The target is an AdoMet_MTases domain-containing protein: MERYTEEKFLQTELEMGISLDNPAFMDLAKNTLKTIQDLEVKSIIDYGAGVGAYSKAAIELGYEVYSFDIYKAHRDYMISKIPEIKLTDKLFKVDLLMFIETAEHMTDKEINKVIKETKPNYILFSSTSEKVPEWDEVWGHINIKEQHEWDSFFKGYTKLRDNHLPTSWSKIYKKI

The starting design is a 64-residue minibinder: NKEEQIKIIKKILKELKEKLKITTDPLNRSRVNFAIDQAKLFLKKNGSDIPFMYIRRLYRGIMQ

Here is the predicted structure of the unmutated complex.
Amino acid sequence: MERYTEEKFLQTELEMGISLDNPAFMDLAKNTLKTIQDLEVKSIIDYGAGVGAYSKAAIELGYEVYSFDIYKAHRDYMISKIPEIKLTDKLFKVDLLMFIETAEHMTDKEINKVIKETKPNYILFSSTSEKVPEWDEVWGHINIKEQHEWDSFFKGYTKLRDNHLPTSWSKIYKKI
Amino acid sequence: NKEEQIKIIKKILKELKEKLKITTDPLNRSRVNFAIDQAKLFLKKNGSDIPFMYIRRLYRGIMQ
Repeated sequence: MERYTEEKFLQTELEMGISLDNPAFMDLAKNTLKTIQDLEVKSIIDYGAGVGAYSKAAIELGYEVYSFDIYKAHRDYMISKIPEIKLTDKLFKVDLLMFIETAEHMTDKEINKVIKETKPNYILFSSTSEKVPEWDEVWGHINIKEQHEWDSFFKGYTKLRDNHLPTSWSKIYKKI
Repeated sequence: NKEEQIKIIKKILKELKEKLKITTDPLNRSRVNFAIDQAKLFLKKNGSDIPFMYIRRLYRGIMQ
């Protein structure tokens, strides 16, 4: 089966309820961002922002948010649906890197480049740890690691918290 | 097998609804509600647009 185009990827996300119009998904995004309010964070890059739910939630909570996504379909969707969105095509130093359900689409080298360029004090991270071959091929999952492998992957960071996001596990890593 | 998947999702949905009754943390309630929403969508569409394994992943993460 062939990998989804970026337009099909977006359409499928919306049909699955990964959507700004789904109250259950937006409540999840908002409650996720509430869990980081005790951290010393002002600036955020949302890397792989997708439909923009976590970016929108963070903006509503008063964070300075810059949203990055390689898919034009996602960028167009966010511009049309989130008037307050600030898209970026450049990476720079921020307090928090949001790296939610994105790393599994990237090589280790690409991930390390993002971290090197953003130099974040904190990383809010979620990824898939289970291989589902028929699913993974269609969604373009090329980098699937076990949780403990992700913990070891982020050199210069230590795990601060576990289990913050919906689809399985998530973690907050803090710069050593 | 679609019939087996539907039976499993119906059981998952029932268990998630029970889990919600005892879940008080706002984030965890949001996780359970989203999983319930996904299971209901799967059943409404006879499973055609929501991957079975995605719902199982949500369920496993919640029930651990």

The site includes a nonpolar helical patch at target A24, F25 and L28, the region around M16 and W135, a stretch from N163 to S168, and the acidic E15 and E130. The binder meets it with its second and third helices. All structures and binding outcomes here come from computation, with nothing measured. Each mutant is built on the best design so far, the incumbent, and compared with it.

The first mutant combines F34I, Y54R and R60Y and ranks far worse than the start. On the binder's second helix, F34 originally rests against target A24, F25 and L28. On its third, Y54 covers target M16 and R60 pairs with target E130. The mutant cannot be placed reliably, so the loss of two aromatic contacts and a salt bridge is only a plausible explanation.

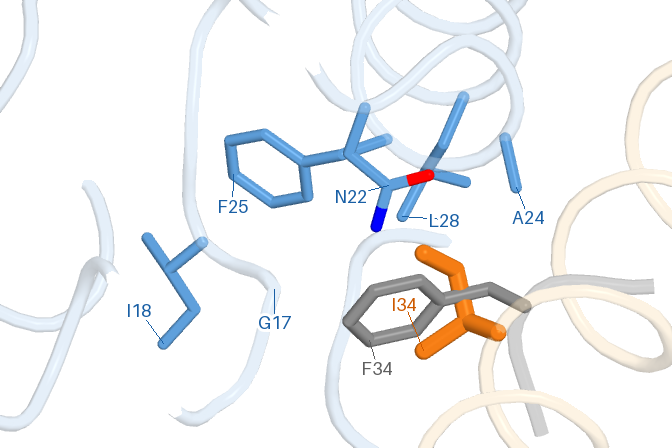
F34I near target A24, F25 and L28, with the old side chain gray, the new one orange and target residues blue. Here and below, any dashes link polar atoms that lie close in one sampled model; the discussion ignores those that don't recur across predictions.

F34H with Q64K is predicted to be very damaging. The smaller, more polar histidine keeps target F25 but loses A24 and L28, and other contacts along the second helix disappear. The binder's terminal K64 only grazes target Q147, making position 34 the likelier cause.

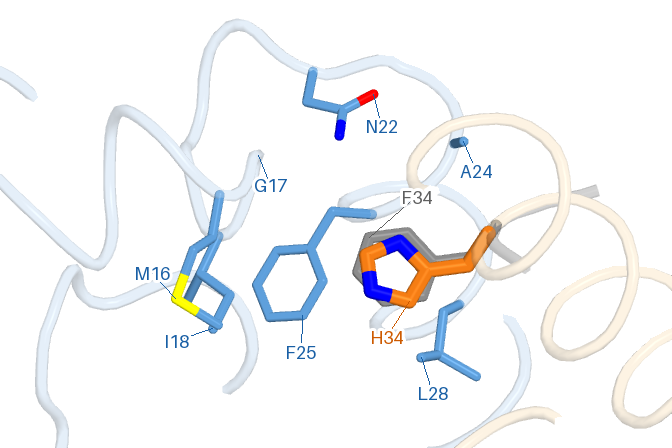
F34H with target A24, F25 and L28.

Pairing S30Y with F34M scores far below the incumbent. Binder S30 normally sits against target L28 and hydrogen-bonds to target N31. Tyrosine may crowd that space while methionine removes the flat ring one turn away, but there is no dependable pose to check.

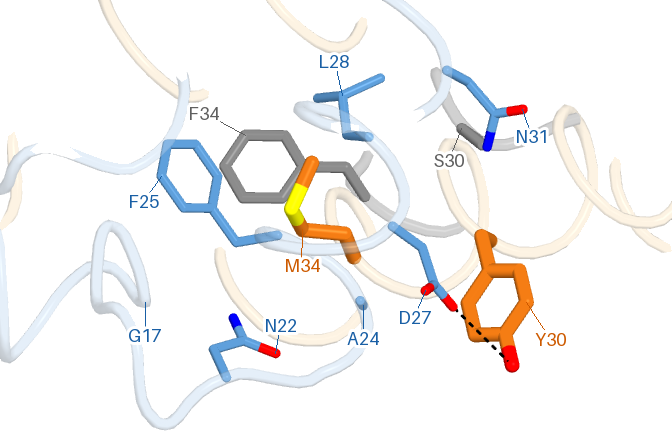
F34M and S30Y beside target F25, L28 and N31.

N28Q together with P51Q is predicted to be highly advantageous. Binder P51, on the third helix, lay against target M16 and W135, whereas glutamine hydrogen-bonds to the backbone of target E15. Binder I50 picks up target W135 and F34 gains target G17, although binder L27 and L41 lose some packing. Binder Q28 merely brushes target H164, so the new hydrogen bond, which proline cannot donate, is the more appealing explanation. Neither replacement is tested alone, and both pass into the new incumbent.

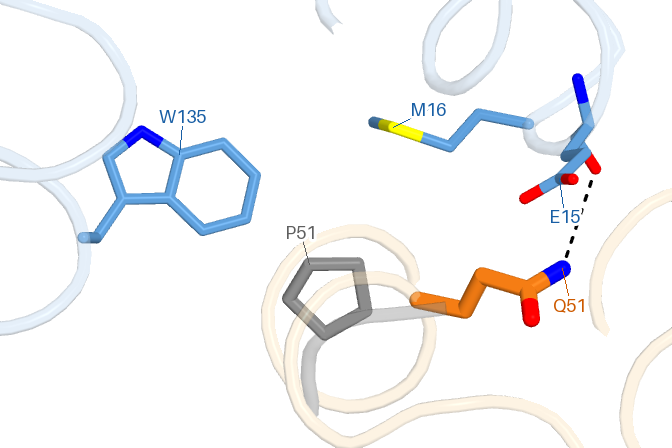
P51Q with target E15, M16 and W135.

With S30F and D37Q, the modelled interaction gets much weaker, and no reliable pose emerges. A bulky ring again replaces the binder's small S30. Glutamine also lengthens and neutralizes binder D37, which may disturb its hydrogen bond to target N22 and its fit against target A24.

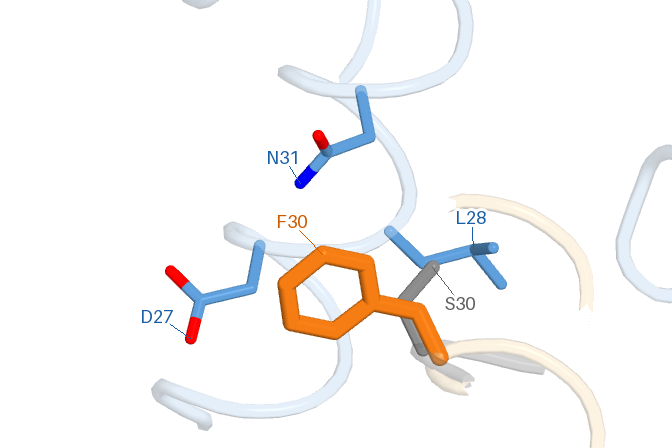
S30F beside target D27, L28 and N31.

The mutant carrying F34M and D37L ranks far worse. Methionine retains target G17, A24 and F25 but loses L28, and leucine cannot hydrogen-bond to target N22. Binder Q51 also loses its backbone bond. Hydrophobic character alone seems insufficient at this pair of positions.

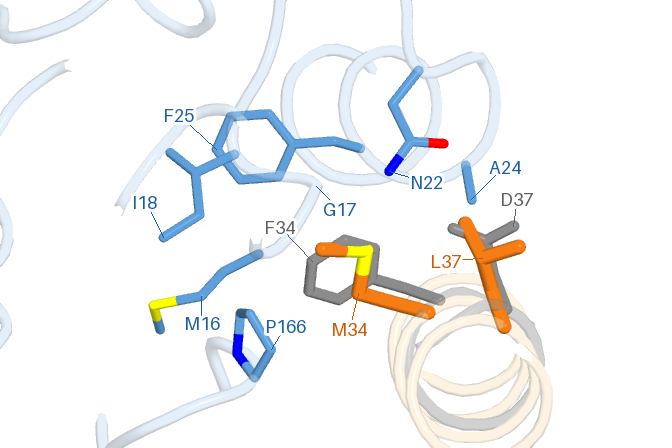
F34M and D37L near target N22, A24 and F25.

Combining S30F, R31Q and R57E is predicted to be strongly deleterious. In the incumbent, R31 lies along target H164 and L165 and bonds to the latter's backbone, while R57 forms a salt bridge with target E101 and bonds to the target's T167 backbone. Charge repulsion at 57 and crowding at 30 could both contribute, though the mutant's placement is too uncertain to tell.

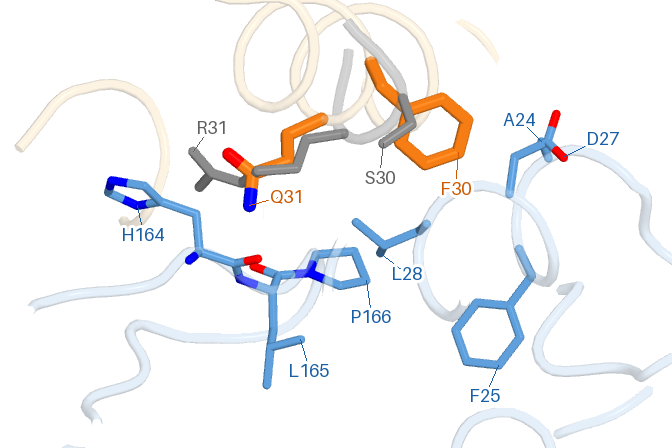
R31Q and S30F with target L28, H164 and L165.

R31M with R60K is predicted to be neutral, and the incumbent stays. Methionine preserves the packing against target H164 and L165 without the hydrogen bond, and lysine maintains the salt bridge to target E130. This suggests that the binder's two arginines do different jobs, with the long aliphatic stem useful at 31 and the charge at 60.

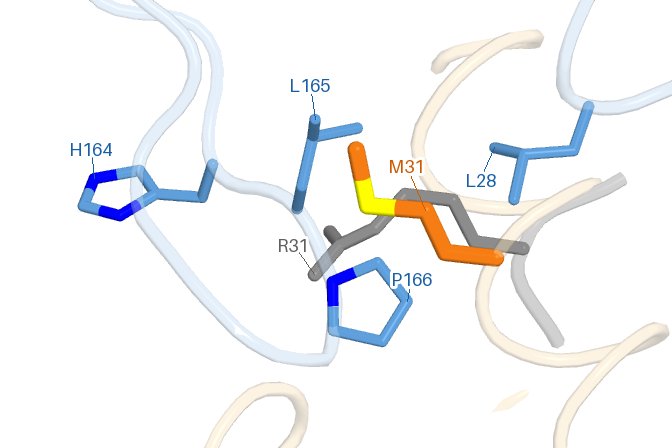
R31M beside target H164, L165 and P166.

R31Q, F34H and Y54F together score far below the incumbent. Binder Q31 keeps only target L165, and H34 only target F25. Without its hydroxyl, the ring at binder position 54 still meets target M16 and W135 but no longer I18 or T167. Packing thins at every replaced position, so the blame cannot be divided.

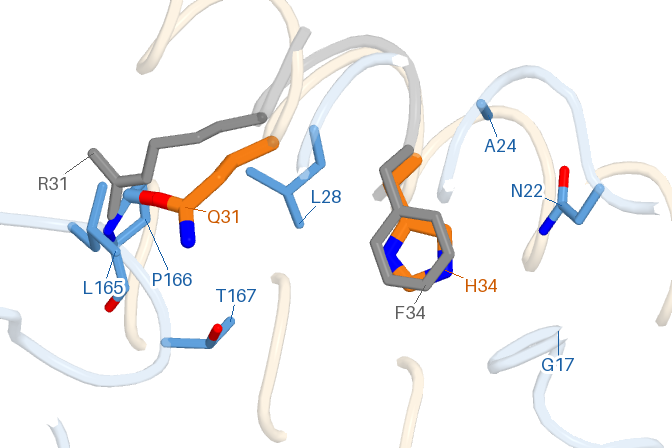
F34H and R31Q near target A24, L28 and L165.

The combination of F34H, M53L and Y54L also ranks far worse. Leucine at 53 preserves the contacts with target V132 and W135, but at 54 it scarcely reaches target M16 and I18. Histidine gives up target G17 and A24, and binder Q51 loses its hydrogen bond. The two aromatic positions are the likely trouble, despite some new packing elsewhere.

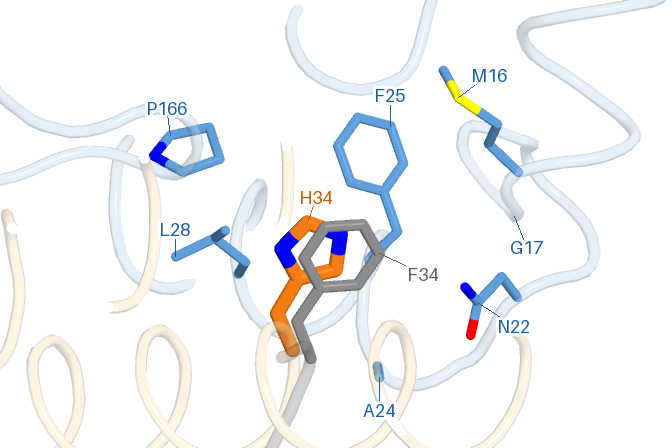
F34H among target G17, A24, F25 and L28.

L27E plus F34R makes the modelled interaction much weaker. Binder L27 had rested against target N31, and F34 against the nonpolar patch. Burying charges at these spots would probably be costly, although no trustworthy pose shows what happens.

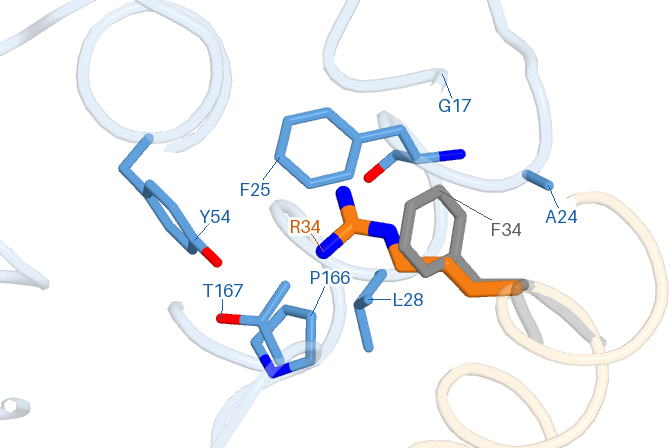
F34R laid onto the earlier design's pose, near target A24, F25 and L28.

A mutant with L27E, R31L and D37G scores below the incumbent. Binder E27 still meets target N31, and L31 fits against target L28, H164 and L165, but the bond to the L165 backbone is gone. Glycine abandons target N22 and A24 and may loosen the helix. Binder Q51 loses its bond too, and a new one from binder D49 to target W135 apparently does not compensate.

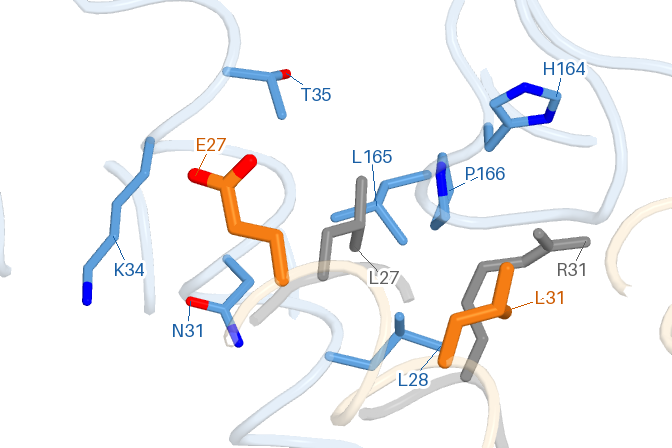
R31L and L27E with target L28, N31, H164 and L165.

Q51K with R57H is predicted to be damaging. Lysine lies against target E15, yet forms no salt bridge and loses glutamine's backbone bond. Histidine keeps the bond to target T167 but drops the salt bridge to target E101. Either loss could matter, and placing opposite charges close together does not ensure that they pair.

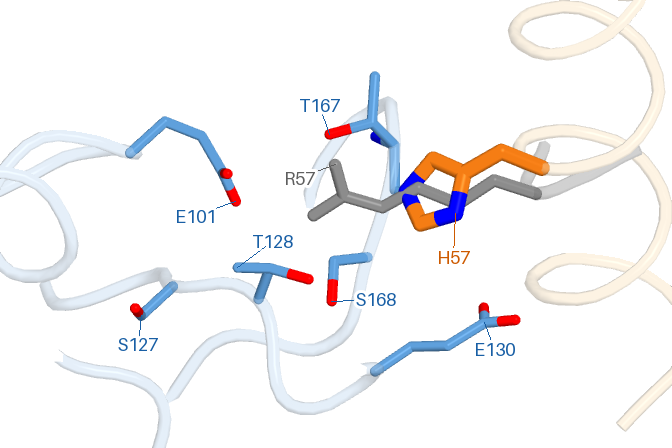
R57H near target E101, E130 and T167.

Introducing I50R, R57D and R60Y gives a mutant that ranks far worse. Arginine at 50 leaves target Y4 and M16 and lies against target W135 and W139. The other replacements remove the salt bridges to target E101 and E130, and aspartate brings negative charge to an already acidic area, a likely mismatch.

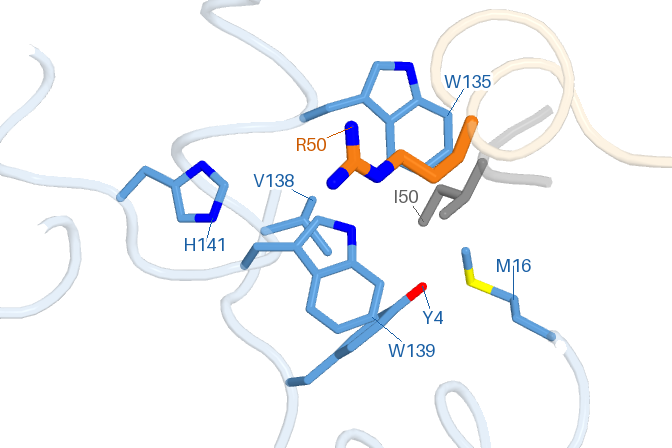
I50R with target Y4, M16, W135 and W139.

P26N, F34K and R60K are jointly predicted to be strongly deleterious. Binder position 26 hardly meets target N31 in either form, and K60 holds target E130 as it did in the neutral mutant. Suspicion therefore falls on F34K. Its stem still reaches target A24, F25 and L28, but it loses G17 and brings a charge to a nonpolar surface. The binder's Q51 bond also disappears.

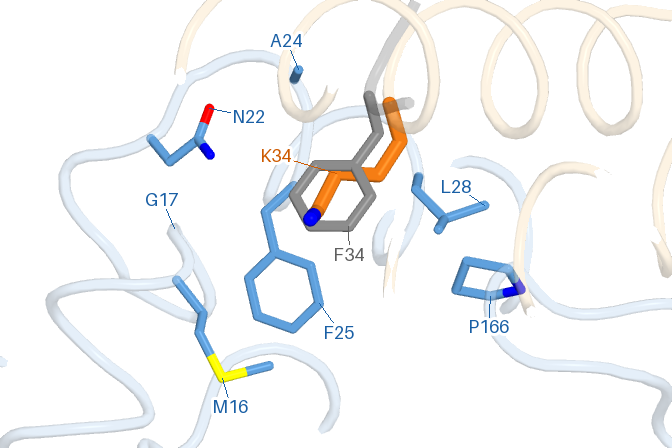
F34K beside target G17, A24, F25 and L28.

The mutant with K40E, I50V and G61S scores above the incumbent and takes its place. Valine keeps target W135 while exchanging Y4 and M16 for T12 and W139. Serine lightly touches the target from L165 to S168, where glycine had no steady contact, and may also steady the third helix. Binder position 40 makes no lasting contact either way. The individual contributions remain unresolved.

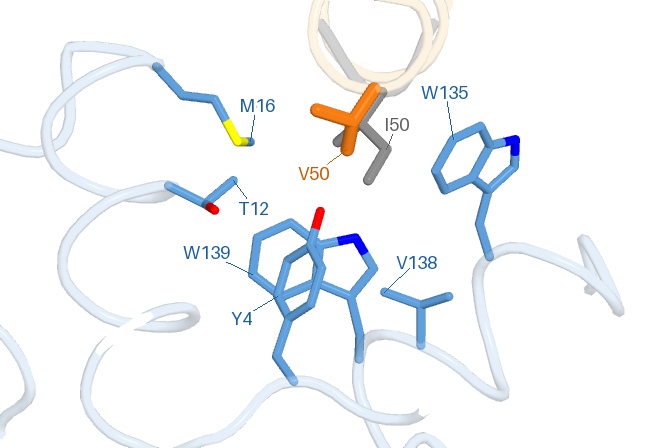
I50V among target T12, M16, W135 and W139.

Adding L41Y, K45I and R56K is predicted to be beneficial, and all three are kept. Tyrosine only skims target E15, as leucine did, and binder positions 45 and 56 have no steady partner on the target. A hydrogen bond appears between the binder's loop residue S48 and target E15. The effect may be indirect, since the replaced residues' own contacts do not explain it.

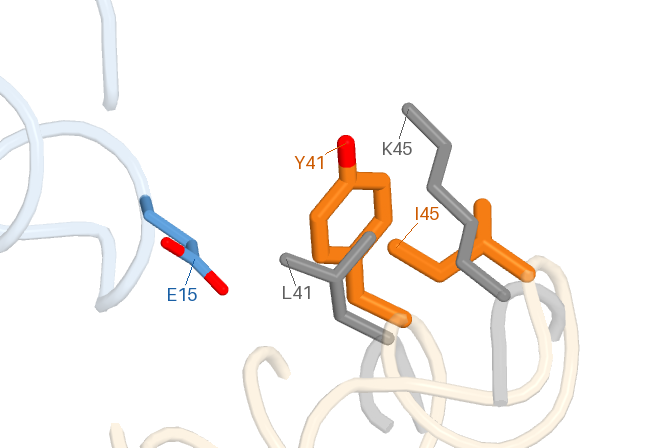
L41Y and K45I with target E15.

The best design carries N28Q, K40E, L41Y, K45I, I50V, P51Q, R56K and G61S. It ranks far better than the start and has a confidently predicted interface: NKEEQIKIIKKILKELKEKLKITTDPLQRSRVNFAIDQAEYFLKINGSDVQFMYIKRLYRSIMQ

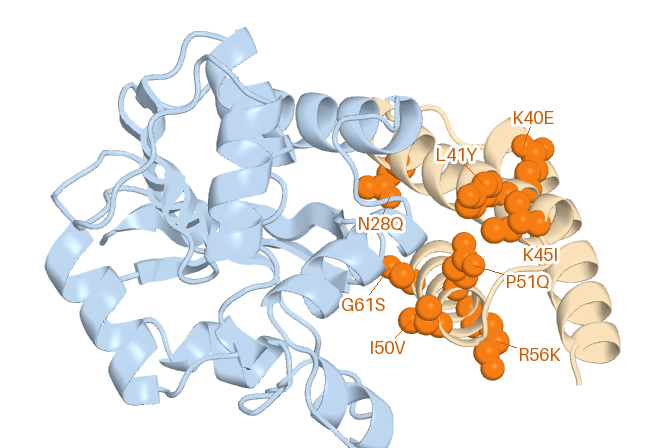
The final complex, with the target pale blue, the binder pale orange and side chains that differ from the start as orange spheres.

On the binder's second helix, the predictions favor phenylalanine at 34 against the target's A24 and F25 patch. Every mutant replacing it ranks far worse, although none changes it alone. Around it they favor a small residue at 30, aspartate at 37 to bond with target N22, and a long side chain at 31, arginine or apparently methionine, along target H164 and L165.

On the third helix, they favor glutamine at 51 for the target's E15 backbone, tyrosine at 54 against target M16 and I18, and nonpolar residues at 50 and 53 beside target W135. Positive charges at 57 and 60 suit the acidic area around target E130, and serine at 61 bonds to the target's P166 backbone in the final model. Judging from these combined replacements, the changes to avoid are bulky rings at 30, loss of F34 or Y54, removal of the hydrogen-bonding groups at 37 and 51, and an acidic residue at 57.